# Antibody Fv variants against a Listeria helix-turn-helix domain-containing protein

Target (residues cited without a prefix): MTKRKIDIKLNELLYKKNMSLTKLSVLTGIEIARLSELANNKKKSIYLEHICKIAEVLEIEDIQDFFQLERDEQLNYKEKKKQNYDDK

Starting Fv (heavy chain H: and light chain L:, each numbered sequentially): VH: QVQLQQPGAELVKPGASVKMSCKASGYTFTNSFMTWVKQRPGQGLEWIGDIVPKRGITNYNEKFKSKATLTVDTSSSTAYMQLRSLTSEDSAVYYCARDFDFSSSSSSNSSYWGQGTSVTVSS VL: DIVLTQSPVSLAVSLGQRATISCRASESVLDNGNNYLYWYQQKPGQAPKLLIYRASNLASGIPARFSGSGSRTDFTLTIHPVEADDVATYYCQQERGLISTFGGGTKLEIK

In silico complex, binder last:
Amino acid sequence: MTKRKIDIKLNELLYKKNMSLTKLSVLTGIEIARLSELANNKKKSIYLEHICKIAEVLEIEDIQDFFQLERDEQLNYKEKKKQNYDDK
Amino acid sequence: QVQLQQPGAELVKPGASVKMSCKASGYTFTNSFMTWVKQRPGQGLEWIGDIVPKRGITNYNEKFKSKATLTVDTSSSTAYMQLRSLTSEDSAVYYCARDFDFSSSSSSNSSYWGQGTSVTVSS
Amino acid sequence: DIVLTQSPVSLAVSLGQRATISCRASESVLDNGNNYLYWYQQKPGQAPKLLIYRASNLASGIPARFSGSGSRTDFTLTIHPVEADDVATYYCQQERGLISTFGGGTKLEIK
């Protein structure tokens, strides 16, 4: 089974929009510490209402602008190596 | 093409108020901050404040908080600034400028400025 | 409010030479890895024109002889080579947070 991880693309969005975290914090009402955690993938959980508020401010219509589903190459390497050993 | 149209001149008396317009075209008005800037003759630029048309949120330089009021009419894509209790210190050119567009495009961002409204306060 | 101090107040530079304009901020304009500092050119009777955004990025349509550098509190606009069309006043601006401010301006002349 191929392992996945989610990368949050908030930093890329802020860069493209020329938007600071400080300004986004005021516009959304979300504390800057929470936005920083979200932007830097510090937590394994997110509040959906935060994503909605950010999307409203940044005029984002596509959830793919926030998230990218990726393969976790380190975990996938470990699992593939284990599976190959067991198959032999 | 992005354009910001401002009236060219206003002649007003001391103590009066003036409300000037900034009509936007060529972009989605609600996707950008609108910024207002003051420049006295031969002087530098002063940031007055900005307004988020979509949310109606205003931010003011403390110096201008009792002087200026920023509003928008989204149906006409027009931003307004009202200056109250005019004195000779308010004689200046007032610019509106579009901040960066919040919409999804990755096209190059630039600052777009009106040509300014020259306010002259004289008796 | 973040105070921006520009130096020099004016300078005269020969055609083809380098002009260097400094902008110093009273506190860092860095926010989440980006410096929210901008450079504008203004000629008499005209609106300001954006040259550089986020300290070092060249705005659309601006020639490569303009460049910006610096971080946090110390920033530089460089014009090289200086051309006759560059006679103007140059301003820095910061937008790190809710309240933006401008520098006092630097007048460039050709000697």
């Amino acid at each position: 089974m191929t392992k996945r991880k989610i990368d949050i693309k908030l930093n890329e969005l802020l860069y493209k929009k020329n938007m600071s975290l400080t300004k986004l914090s005021v516009l959304t009402g979300i504390e800057i510490a929470r936005l920083s955690e979200l932007a830097n993938n510090k937590k394994k959980s997110i509040y959906l209402e935060h994503i909605c508020k950010i999307a409203e401010v940044l005029e984002i219509e596509d959830i793919q602008d926030f998230f990218q589903l990726e393969r976790d190459e380190q975990l996938n390497y470990k699992e593939k190596k284990k599976q190959n050993y067991d198959d032999k | 093409q992005v354009q910001l149209q401002q009236p060219g001149a206003e002649l007003v008396k001391p103590g009066a108020s003036v409300k000037m317009s900034c009509k936007a075209s060529g972009y989605t008005f609600t996707n950008s901050f609108m910024t207002w800037v003051k420049q006295r003759p031969g002087q530098g630029l002063e940031w007055i404040g900005d307004i988020v048309p979509k949310r109606g949120i205003t931010n003011y330089n403390e110096k201008f908080k009792s002087k200026a009021t920023l509003t928008v009419d989204t149906s006409s894509s027009t931003a307004y600034m009202q200056l109250r209790s005019l004195t000779s210190e308010d004689s200046a050119v007032y610019y509106c400028a579009r901040d960066f567009d919040f919409s999804s495009s990755s096209s190059s961002n630039s600052s777009y400025w009106g040509q300014g409204t020259s306010v002259t306060v004289s008796s | 409010d973040i105070v921006l101090t520009q130096s020099p107040v004016s300078l005269a530079v020969s055609l083809g030479q380098r002009a260097t304009i400094s902008c110093r901020a009273s506190e860092s304009v860095l926010d989440n890895g980006n410096n929210y500092l901008y450079w504008y050119q203004q000629k008499p009777g005209q609106a300001p024109k954006l040259l550089i955004y986020r300290a070092s990025n060249l705005a659309s349509g601006i020639p490569a002889r303009f460049s910006g550098s610096g971080s946090r509190t110390d920033f530089t606009l460089t014009i090289h080579p200086v051309e006759a069309d560059d006679v103007a006043t140059y301003y820095c601006q910061q937008e790190r947070g809710l309240i933006s401010t401008f520098g006092g301006g630097t007048k460039l002349e050709i000697k």

Every structure here is predicted, and every verdict on binding is computed from those structures rather than measured.

## 1. H:F33L

Q: In CDR-H1, H:F33 packs against K23 and L27 on a target helix. What happens with leucine in its place?

A: Predicted binding stays about the same, so the starting design remains the template. H:L33 only grazes K23, and the pose shifts. H:D50 replaces H:D99 as the salt-bridge partner of K23, while H:K54 reaches E59 and E61. These contacts may offset the lost packing.

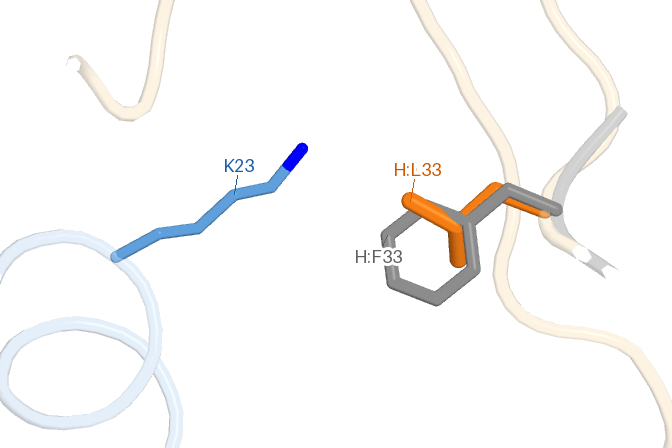
H:F33L near K23, with the old binder overlaid on the new pose, the old side chain in gray, the new one in orange and target residues in blue. Only one of the repeated predictions is pictured each time, with dashes for its possible hydrogen bonds; the description keeps to bonds found in a majority of the models.

## 2. L:D31Y

Q: L:D31 in CDR-L1 rests against S20 and hydrogen-bonds to T22 and the L21 backbone. How does tyrosine fare here?

A: The variant is predicted to bind far worse and is dropped. Its pose is too uncertain to read contacts from. A bulky ring probably cannot reproduce the short-range bonds that aspartate makes where the target's loop enters a helix.

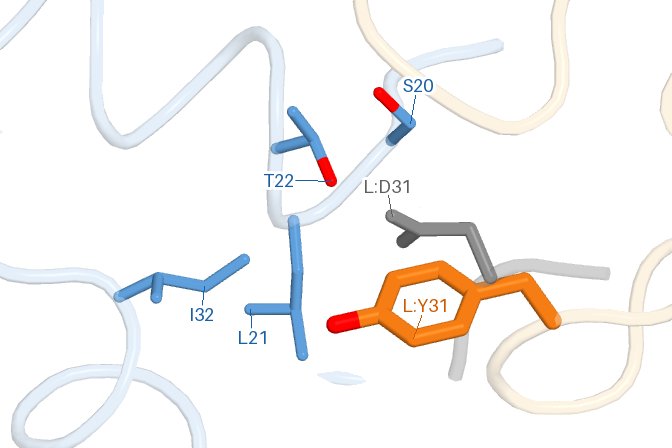
L:D31Y with target residues S20, L21, T22 and I32.

## 3. L:R54V

Q: L:R54 in CDR-L2 lies against Y15 and N18, hydrogen-bonding to N18 and the Y15 backbone. What does valine do?

A: Predicted binding barely changes, and the template stands. L:V54 just brushes Y15. In a shifted pose, H:D99 trades K23 for a hydrogen bond to N18, and H:K54 engages E59 and E61, which may compensate for the missing arginine.

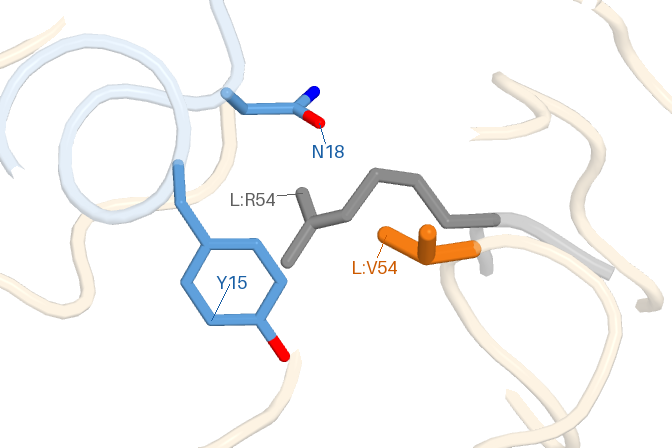
L:R54V with target residues Y15 and N18.

## 4. H:F102I

Q: H:F102 in CDR-H3 packs against M19. What is the effect of swapping its ring for isoleucine?

A: This variant is predicted to bind about as well as the template and is not adopted. H:I102 leans on K16 instead, suggesting that one nonpolar contact can stand in for another here.

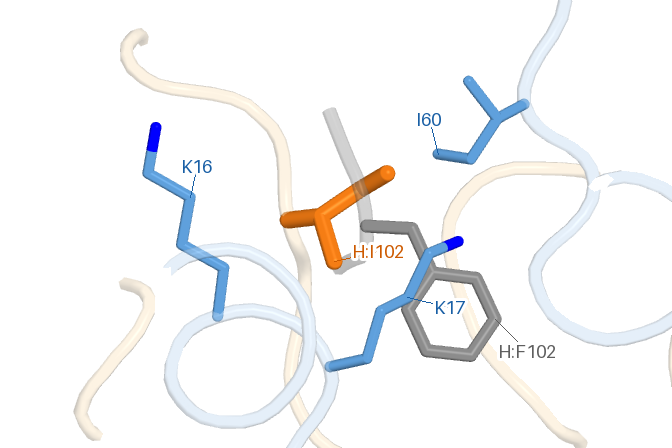
H:F102I with target residues K16, K17 and I60, the old binder overlaid on the new pose.

## 5. L:Y36R

Q: L:Y36 in CDR-L1 covers M19 and S20 in a target loop and hydrogen-bonds to the M19 backbone. What does arginine change?

A: The substitution is predicted to strengthen binding, and the variant becomes the template. L:R36 bonds to the N18 backbone and still packs against S20. H:F102 gains packing against L27 and V57, and H:S103 against E59. A flexible hydrogen-bond donor seems to suit this loop, and the gains apparently outweigh placing a positive charge near K23.

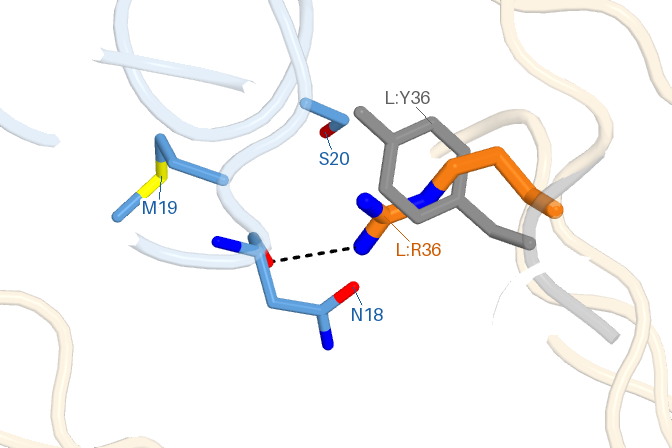
L:Y36R with target residues N18, M19 and S20.

## 6. H:F102Y

Q: H:F102 now sits against M19, L27 and V57. What does adding a hydroxyl do?

A: There is little predicted difference, so phenylalanine stays. H:Y102 keeps those contacts and also reaches L58. As with isoleucine, the exact shape of the hydrophobic side chain seems to matter little.

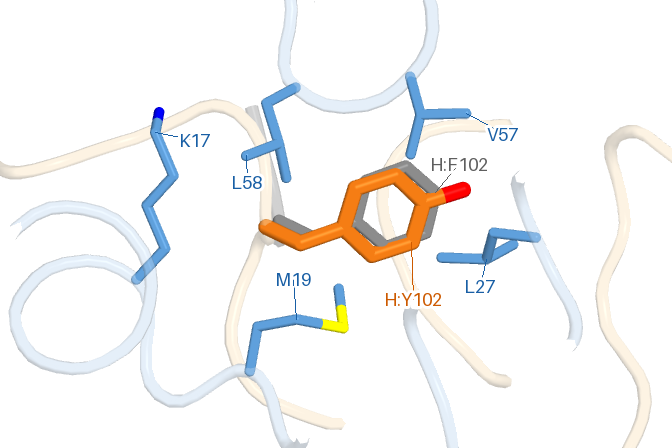
H:F102Y with target residues K17, M19, L27, V57 and L58.

## 7. L:D31G

Q: In the template, L:D31 touches S20 and bonds to the L21 and T22 backbone and to the T22 side chain. What follows from changing it to glycine?

A: Binding is predicted to weaken sharply, and the template is kept. L:G31 makes no stable contact, and heavy-chain contacts with E56, L27 and M19 are lost, despite new packing on V26. Since glycine adds no bulk, the missing carboxylate is the likely cause.

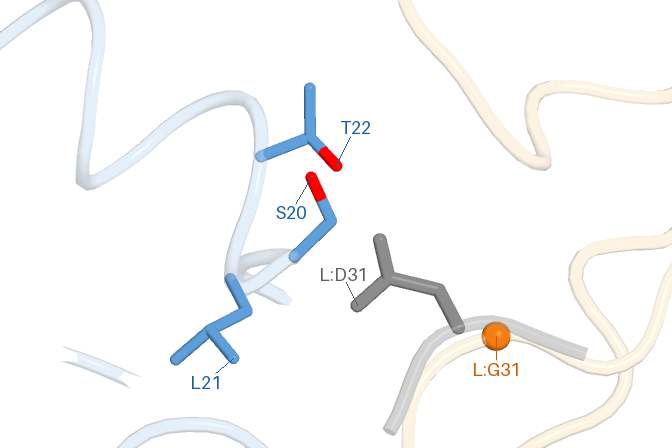
L:D31G with target residues S20, L21 and T22.

## 8. L:G97W

Q: L:G97 in CDR-L3 only skims T22. How does tryptophan perform there?

A: It is predicted to bind worse and is set aside. L:W97 still hardly meets T22. H:F102 moves from M19 and L27 to K16, although H:T28 gains a bond to E59. The large ring may disturb the fit without adding useful contact.

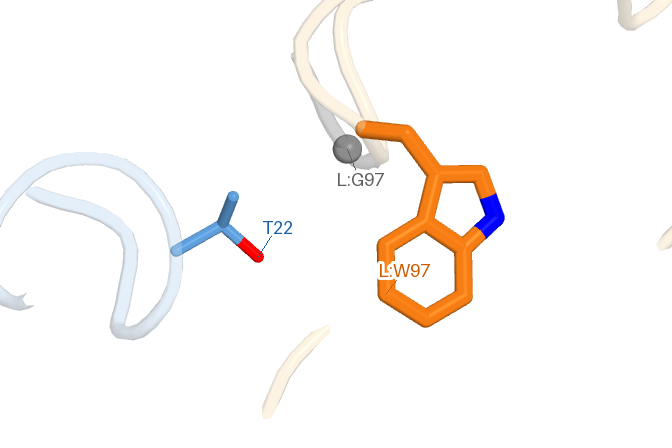
L:G97W with target residue T22.

## 9. H:D99K

Q: H:D99 in CDR-H3 forms a salt bridge with K23. What happens when its charge is reversed?

A: The reversal is predicted to weaken binding, so aspartate stays. H:K99 finds no lasting partner, and heavy-chain contacts with L27 and E56 are lost. Repulsion from K23 plausibly adds to the cost of removing the bridge.

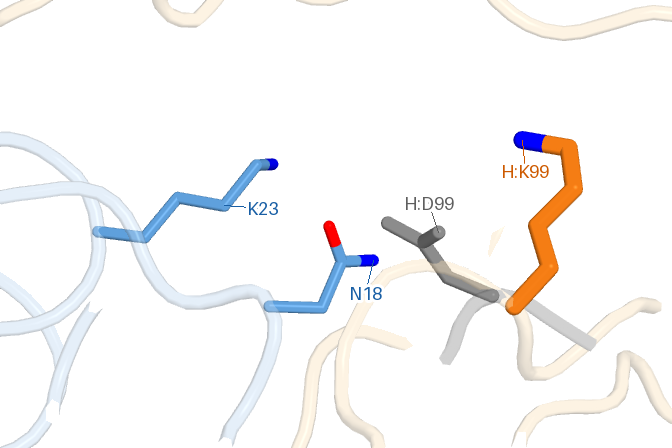
H:D99K with target residues N18 and K23.

## 10. L:D31T

Q: L:D31 contacts S20, L21 and T22. What is the result with threonine, which is small and polar?

A: L:D31T is predicted to bind much worse and is discarded. L:T31 holds no steady contact, and the heavy chain loses contacts with L27. Together with tyrosine and glycine, this suggests that the site needs aspartate's charge and geometry, which suit the exposed backbone NH groups at the start of a helix.

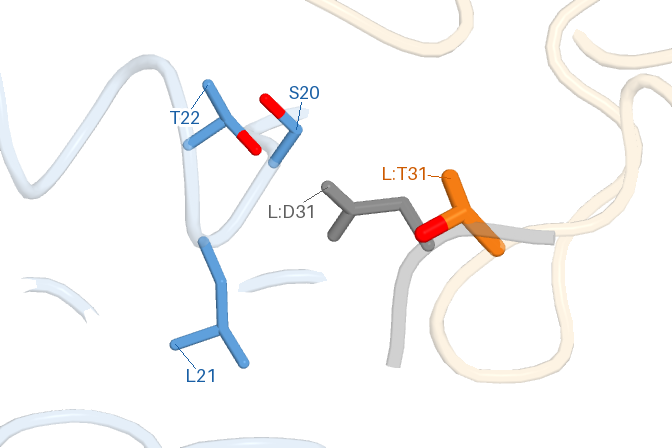
L:D31T with target residues S20, L21 and T22.

## 11. L:R36W

Q: L:R36 bonds to the N18 backbone and packs against S20, close to the like-charged K23. What does tryptophan bring?

A: It is predicted to weaken binding greatly, and arginine is retained. L:W36 lies across N18, M19 and S20 but lacks the backbone bond that both arginine and tyrosine make to this loop. L:D31 also loses its S20 packing and its bond to the T22 side chain, so the broad ring probably unseats that neighbor.

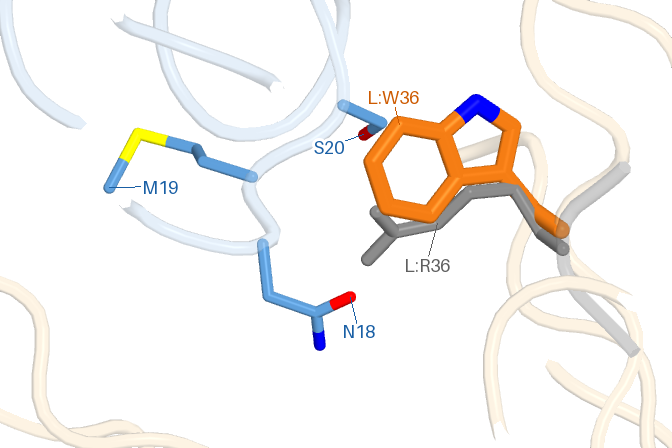
L:R36W with target residues N18, M19 and S20.

## 12. L:N34H

Q: L:N34 in CDR-L1 makes only glancing contact with Y15. How does histidine compare?

A: The variant is predicted to bind far worse, leaving the template unchanged. L:H34 does pack against Y15, but H:V52 and H:F102 leave L27, and H:K54 loses its bond to the E56 backbone. The ring may nudge the whole Fv, though the contacts do not clearly explain so large a drop.

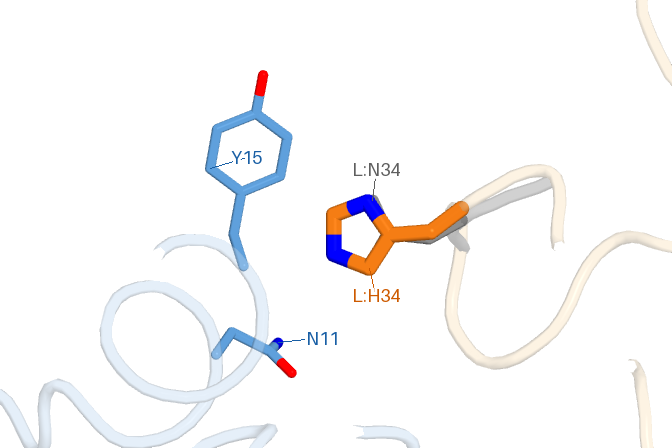
L:N34H with target residues N11 and Y15.

## 13. H:D101T

Q: H:D101 in CDR-H3 barely reaches K17. What comes of replacing it with threonine?

A: This variant is predicted to bind better and becomes the template. H:T101 lightly touches K17, N18 and M19. H:F33 and H:V52 gain packing on V26, while some contacts with L27 and E56 disappear. Removing a charge with no firm partner may let the loop settle beside M19, but the contacts give no clear explanation.

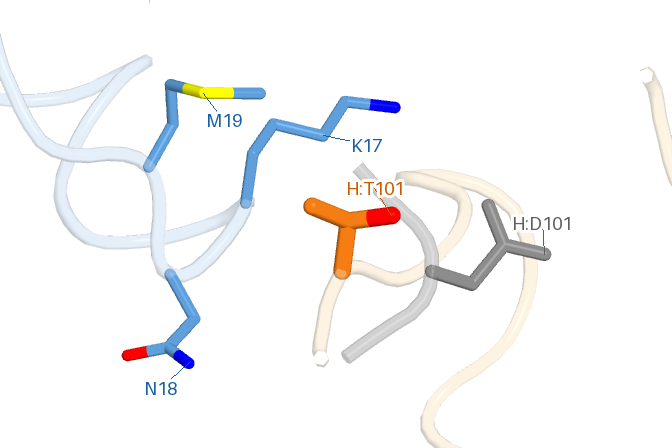
H:D101T with target residues K17, N18 and M19.

## 14. H:S32R

Q: H:S32 in CDR-H1 just grazes L27. What does the much longer arginine do?

A: Arginine is predicted to strengthen binding and joins the template. H:R32 hydrogen-bonds to the V57 backbone, probably reaching a carbonyl too distant for serine. The gain comes even though H:V52 leaves V26 and H:D99 loses its salt bridge with K23, so that particular bridge appears dispensable.

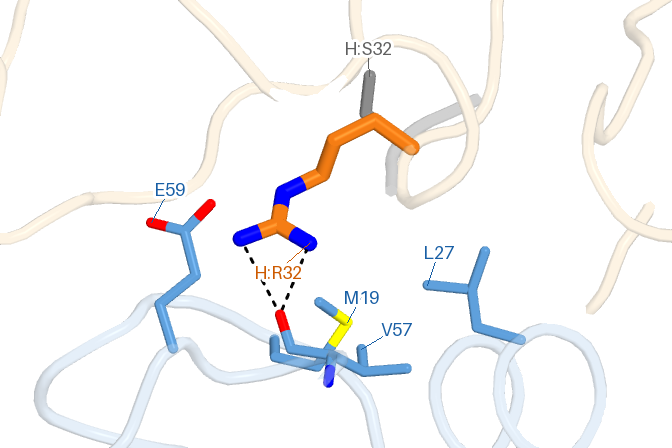
H:S32R with target residues M19, L27, V57 and E59.

## 15. H:I57V

Q: H:I57 in CDR-H2 packs against V26. What is the effect of shortening it to valine?

A: Predicted binding is essentially unchanged, and isoleucine stays. H:V57 still meets V26, so the extra carbon probably contributes little.

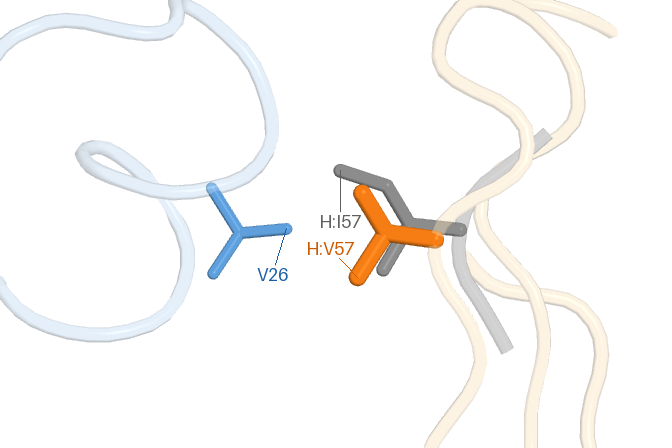
H:I57V with target residue V26.

## The best design

The best design carries L:Y36R, H:D101T and H:S32R. It has a confidently modelled interface and is predicted to bind far better than the starting Fv.

Final sequence: VH: QVQLQQPGAELVKPGASVKMSCKASGYTFTNRFMTWVKQRPGQGLEWIGDIVPKRGITNYNEKFKSKATLTVDTSSSTAYMQLRSLTSEDSAVYYCARDFTFSSSSSSNSSYWGQGTSVTVSS VL: DIVLTQSPVSLAVSLGQRATISCRASESVLDNGNNRLYWYQQKPGQAPKLLIYRASNLASGIPARFSGSGSRTDFTLTIHPVEADDVATYYCQQERGLISTFGGGTKLEIK

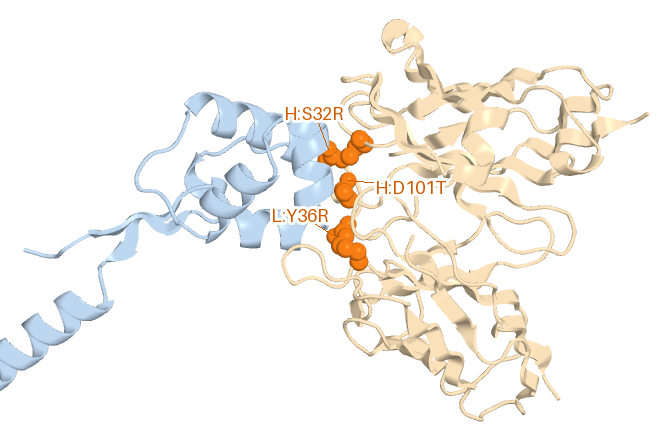
The final complex, with the target in pale blue, the binder in pale orange and side chains that differ from the start as orange spheres.

## What this target wants from a binder

The predictions favor a polar anchor on the stretch from N18 to T22. Aspartate at L:31 grips L21 and T22, and a long, flexible donor at L:36 bonds to N18. L:N32, L:Y38 and L:R54 extend this network across N11, N18 and Y15, although L:R54 appears replaceable.

Nonpolar side chains at H:33, H:57 and L:98 cover the helix face around V26, with some latitude in size at H:33 and H:57. H:102 likewise accepts several hydrophobic shapes. The predictions also favor a small, neutral residue at H:101 beside M19 and an arginine at H:32 that reaches the V57 backbone. K23 usually pairs with an acidic residue, which is L:E95 in the final model.

They disfavor replacing L:D31, putting lysine at H:99, and introducing tryptophan at L:36 or L:97 or histidine at L:34.